Q: What surface of the target does this minibinder cover?

A: A largely hydrophobic, mostly helical face, with charged edges, on a GntR family transcriptional regulator from Floricoccus. Structures and outcomes here are all computed, with no binding measurements behind them.

Q: These are the starting sequences.

Target: MEFTKNSPIYQQIMEYIKHDIVAGKLEKDEKIPSVRELAVELSVNPNTVQHALSELERENILKSKRGLGRFVTDDEGIIKNMKKEEVKDLVENFTKTIKSLGFDLEETTSLVEEYFKGE

Binder: SSSKERIEKLKQLLKDLQDLYNYYKKQAKEKGPTPDIMAILALIAAMMAIVKKLIAEEEAKLQ

Predicted complex (target, then binder):
Amino acid sequence: MEFTKNSPIYQQIMEYIKHDIVAGKLEKDEKIPSVRELAVELSVNPNTVQHALSELERENILKSKRGLGRFVTDDEGIIKNMKKEEVKDLVENFTKTIKSLGFDLEETTSLVEEYFKGE
Amino acid sequence: SSSKERIEKLKQLLKDLQDLYNYYKKQAKEKGPTPDIMAILALIAAMMAIVKKLIAEEEAKLQ
């Protein structure tokens, strides 16, 4: 995994794990690697990994099972919402970027419509 | 921003979209496609097509 300088490393670790859940690489109720294992895999400080995992627990995306480690939530509603948020974030980031470059959103919308009509 | 600067930023956006598309495509092949992943792939493909058209239009302004 390559990290950017645009955001804190722990947030990038959170997004990495969220993407794996959305993509189905990490399934509901699946045990995730330990803090130590993730720190080795990602070449990051274990404290940074611990921070990311604690934040994902606060968001109810991960759950701790005492003595067994951390697991992906088994709440289908949370996972379904994560997939909807991924779509929303993709659209928002794309639109913001296109607008920041000075392109007219209405022209861009017309191109989208032509793309789907011409499938 | 100049047309060259916009083209450069659009090409970076295209690369980021291609990387994300390839990631989800790999997971769909390994785990089996689901409706949710196929919808994400279709959305990214549409975004890439739009970006490619915008790059071509900007490049034509420089000719």

Each trial edits the incumbent, the best binder so far. How does the K9V, V51T variant bind by comparison?

A: More tightly, in the prediction, so it becomes the incumbent. On helix 1, V9 keeps lysine's contact with target L101, perhaps suiting it better without the charge. On helix 2, T51 only grazes target F94, where valine rested, while binder L17 gains that contact. Neither edit can be credited alone.

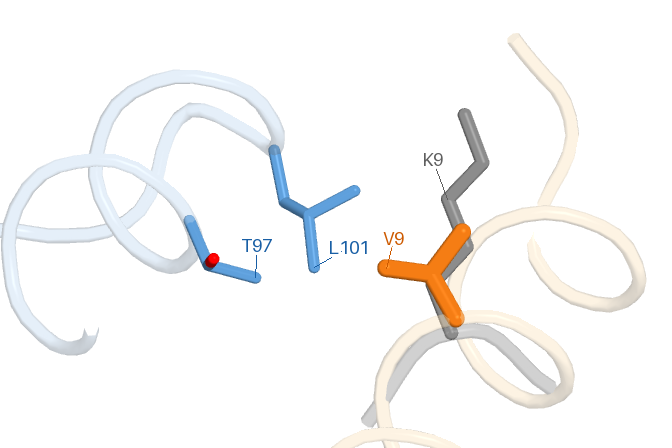
K9V near target T97 and L101, with the old side chain gray, the new orange and target residues blue. Throughout, dashed lines are the polar contacts of just the one model drawn; the description keeps to bonds found in a majority of the models.

Q: Would L54Y hurt the binder's grip?

A: No, it is predicted to improve it, and is kept. This helix 2 tyrosine retains leucine's contacts with target I98 and F103, adds L111 and hydrogen-bonds to T108. The added reach and hydroxyl probably outweigh binder L17 leaving target F94.

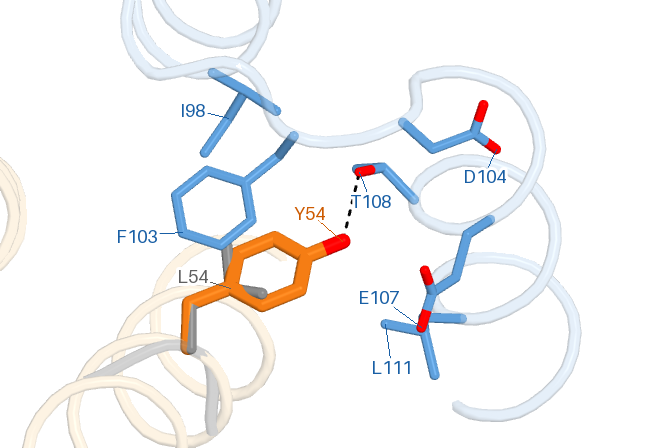
L54Y among target I98, F103, T108 and L111.

Q: Is the L13Q, I44W variant a weaker or stronger partner?

A: Far weaker, the prediction suggests, with no reliable placement. Helix 1's L13 lay against target F94 and T97, and helix 2's I44 against target L90. Glutamine may be too polar there, or tryptophan too bulky.

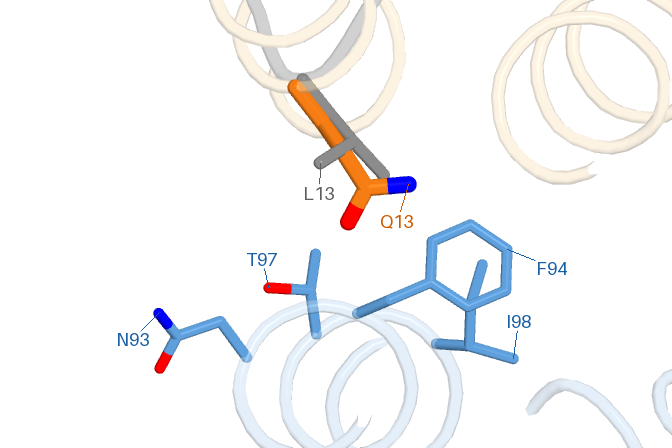
L13Q, overlaid on the incumbent's pose, near target F94 and T97.

Q: Characterise the effect of L13T with Y54W.

A: Very unfavourable for predicted binding. The shorter T13 keeps target F94 but loses T97. W54 adds target F94 but loses the hydrogen bond to T108. Either loss could matter.

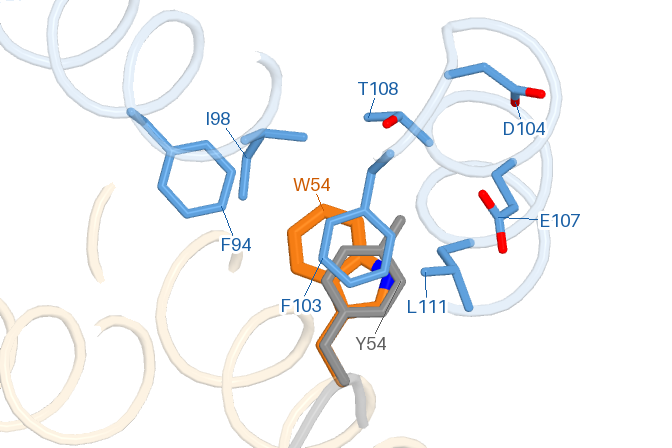
Y54W among target F94, I98, F103, T108 and L111.

Q: Does R6V with Y54A enhance binding?

A: No, predicted binding falls sharply, and the pose is uncertain. Helix 1's R6 touched target L101, and Y54 spanned target I98, F103 and L111. The smaller replacements probably leave gaps.

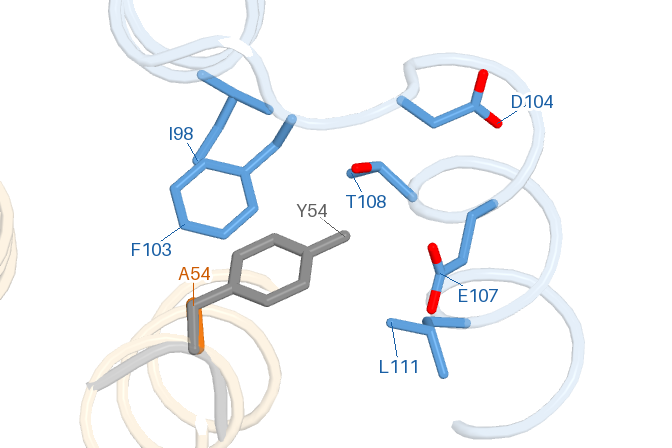
Y54A, overlaid on the incumbent's pose, near target I98, F103 and L111.

Q: How does the L10F, E58M variant compare?

A: It is predicted to bind far more weakly, without a dependable pose. L10 on helix 1 met target L101 and F103, and E58 on helix 2 also met F103. Both replacements are hydrophobic, so shape or the lost charge may be responsible.

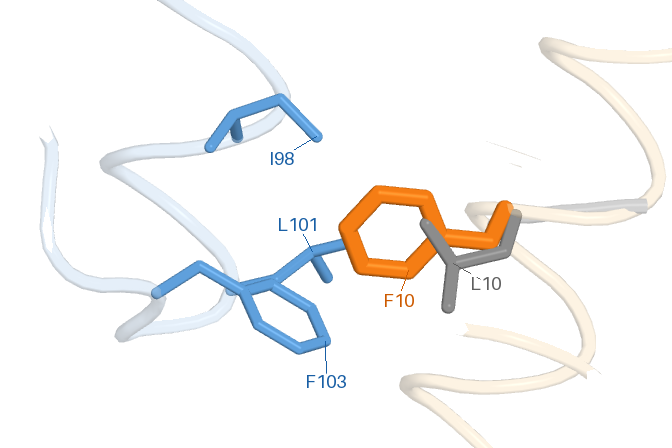
L10F, overlaid on the incumbent's pose, near target L101 and F103.

Q: Would D36Q with A46Y hurt the grip?

A: Yes, modelled binding weakens greatly. On helix 2, neutral Q36 loses aspartate's salt bridge to target K83. Y46 keeps target Y115 and hydrogen-bonds to the L111 backbone, but loses F116. Binder Y23 and Y24 also shed contacts, suggesting that the larger ring may shift the binder.

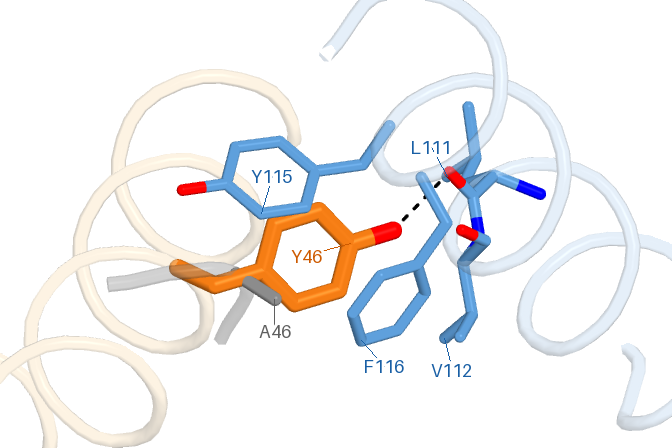
A46Y near target L111, Y115 and F116.

Q: Is the L13F, Y24P variant weaker or stronger?

A: Far weaker, it appears, and its predicted placement is doubtful. Phenylalanine may crowd leucine's spot beside target F94. Proline may disrupt helix 1, and removes a tyrosine that touched target V22 and A23 and hydrogen-bonded to E86.

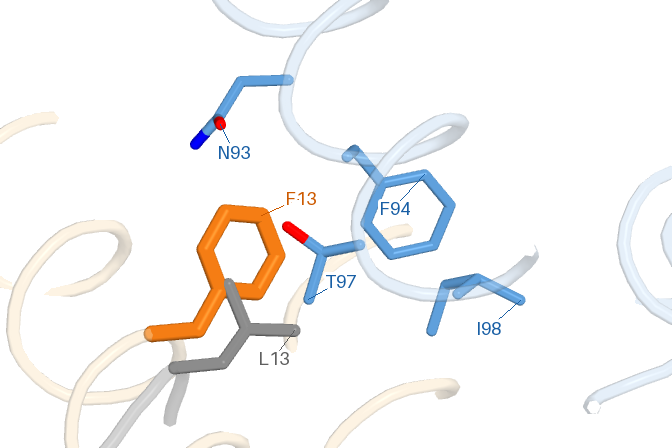
L13F near target F94 and T97.

Q: What is the effect of A49Y with Y54D?

A: Predicted binding suffers badly, and no trustworthy pose emerges. Helix 2's A49 sat against target Y115, where tyrosine may not fit. Aspartate replaces the ring at 54 with a charge, probably unwelcome beside target I98 and F103.

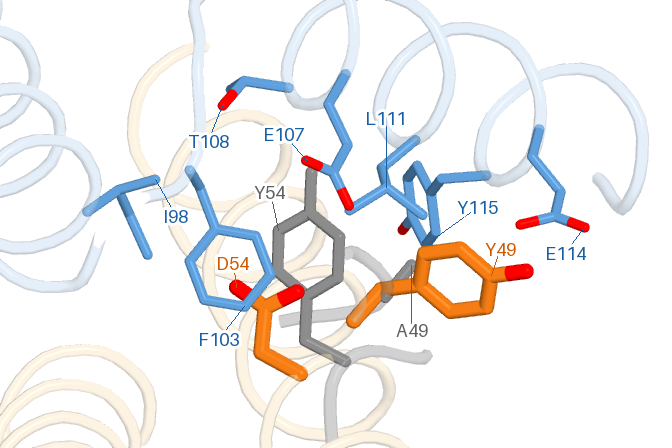
Y54D and A49Y near target I98, F103, L111 and Y115.

Q: Does K53L with Y54L enhance binding?

A: No, it greatly reduces predicted binding. On helix 2, residue 53 swaps target L111 for Y115. L54 loses target L111 and the T108 hydrogen bond, undoing the earlier gain, and binder I50 also leaves L111.

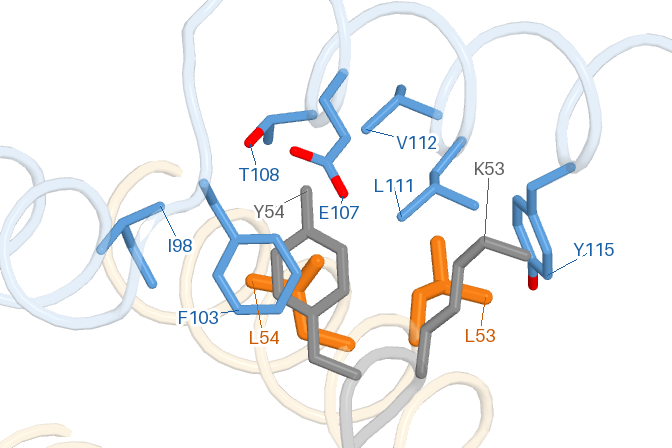
Y54L and K53L near target F103, T108, L111 and Y115.

Q: Describe how the Y24F, A46S variant binds.

A: More weakly than the incumbent, as modelled. F24 keeps tyrosine's packing but cannot hydrogen-bond to target E86. S46 trades packing against target F116 for a hydrogen bond to its backbone. The missing tyrosine hydroxyl is one plausible cause.

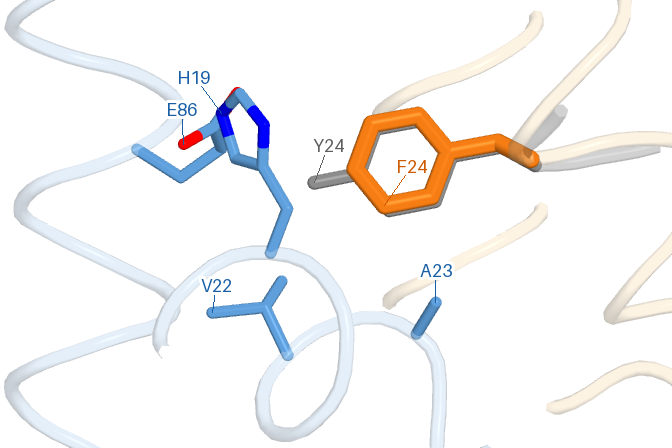
Y24F near target V22, A23 and E86.

Q: Would Q27V with M47Q hurt the grip?

A: No, predicted binding improves, making this the incumbent. Helix 1's V27 touches target A23 and K25, as glutamine did. Helix 2's Q47 gives up methionine's packing with target L90 and V91, keeps F94 and hydrogen-bonds to the L90 backbone. Binder L43 gains target V87. The new bond may help, though neither edit is isolated.

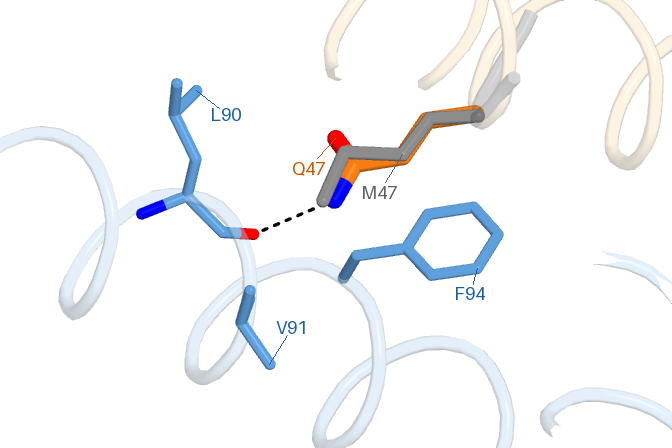
M47Q near target L90, V91 and F94.

Q: Is the R6M variant a weaker or stronger partner?

A: Much weaker in the prediction, with an unreliable pose. In this incumbent, R6 touches target L101 and F103 and hydrogen-bonds to the L101 backbone. Methionine offers only a nonpolar chain, so arginine's charged tip probably matters.

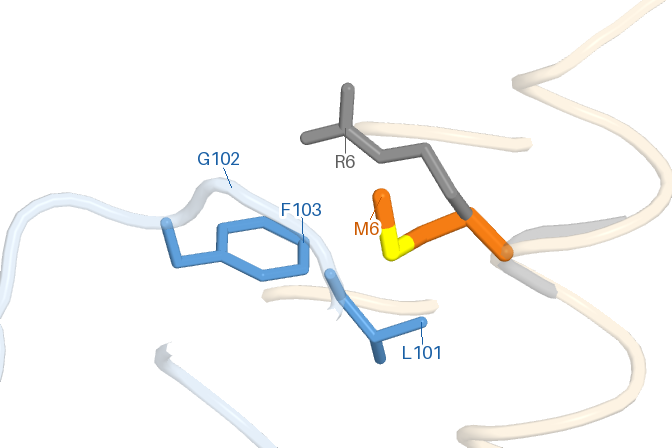
R6M, overlaid on the incumbent's pose, near target L101 and F103.

Q: Characterise the effect of R6Y with A42E.

A: Strongly unfavourable, as computed. Y6 keeps target L101 but loses F103 and the backbone hydrogen bond. Helix 2's E42 rests against target F116, which alanine only brushed. Losing arginine may again be the cost.

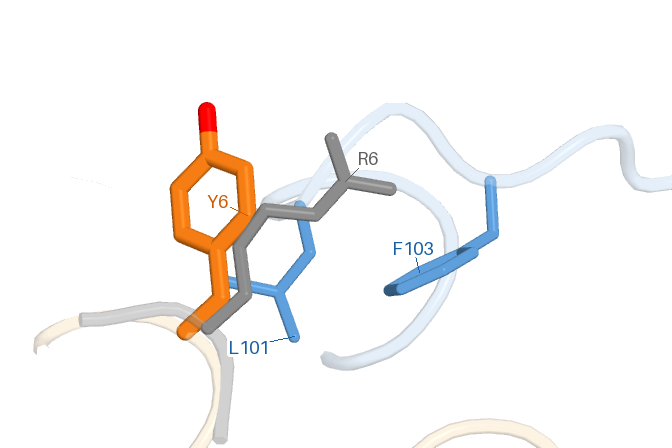
R6Y near target L101 and F103.

Q: Does Y23F with I50V enhance binding?

A: Yes, predicted binding improves, and both carry forward. Helix 1's F23 keeps target H19 and A23, and packs against D20 instead of hydrogen-bonding to it. Helix 2's V50 keeps target F94, L111 and V112 and adds Y115. The smaller valine may seat the helix better, but the pair's contributions are inseparable.

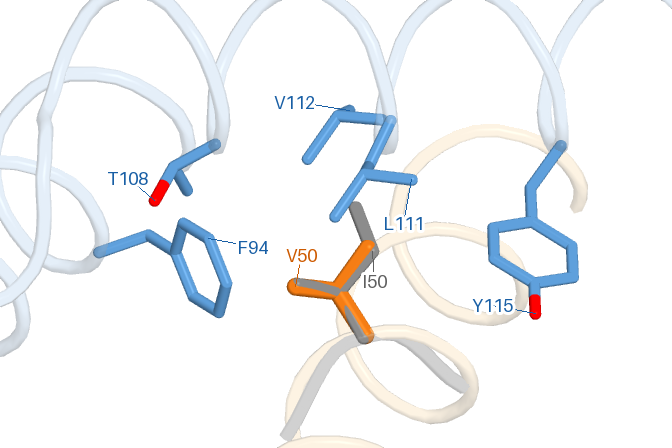
I50V among target F94, L111, V112 and Y115.

Q: How does the Y24K, I44V variant compare?

A: It is expected to bind far more weakly. K24 forms a salt bridge with target E86 but loses V22 and A23, while V44 retains target L90. Binder F23 loses target A23, and binder K31 its salt bridge to target E27. Charge pairing apparently cannot offset these losses.

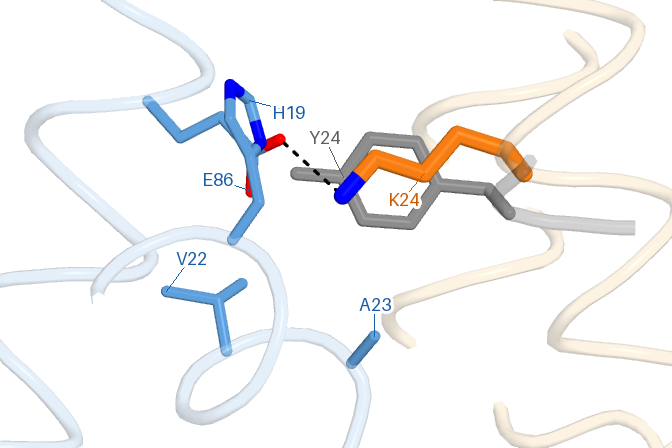
Y24K near target V22, A23 and E86.

Q: Which design is best overall?

A: The one carrying K9V, Y23F, Q27V, M47Q, I50V, V51T and L54Y. It has a confident pose and is predicted to bind far better than the start.

Final binder: SSSKERIEVLKQLLKDLQDLYNFYKKVAKEKGPTPDIMAILALIAAQMAVTKKYIAEEEAKLQ

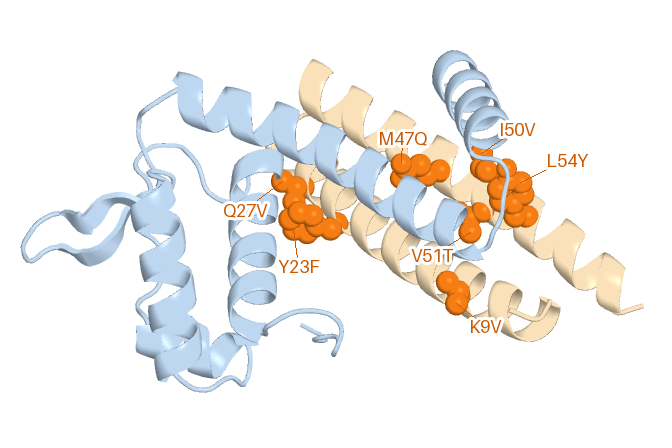
The final complex, with the target pale blue, the binder pale orange and changed side chains as orange spheres.

Q: What does this target want from a binder?

A: The predictions favour aliphatic side chains at binder positions 9, 10, 13, 43, 44 and 50, covering target L90, F94, L101, F103 and their neighbours, with phenylalanine at 23 and valine at 27 over target A23. Alanines at 46 and 49 suit target Y115.

They also favour polar groups with specific partners: binder Y54 with target T108, Y24 with target E86, D36 with target K83, and Q47 with the target L90 backbone. The evidence is clearest for tyrosine at 54 and arginine at 6, the positions edited alone. Paired edits suggest, less certainly, avoiding large rings at 10, 13, 44, 46 and 49, polar residues at 13, and replacements for Y24.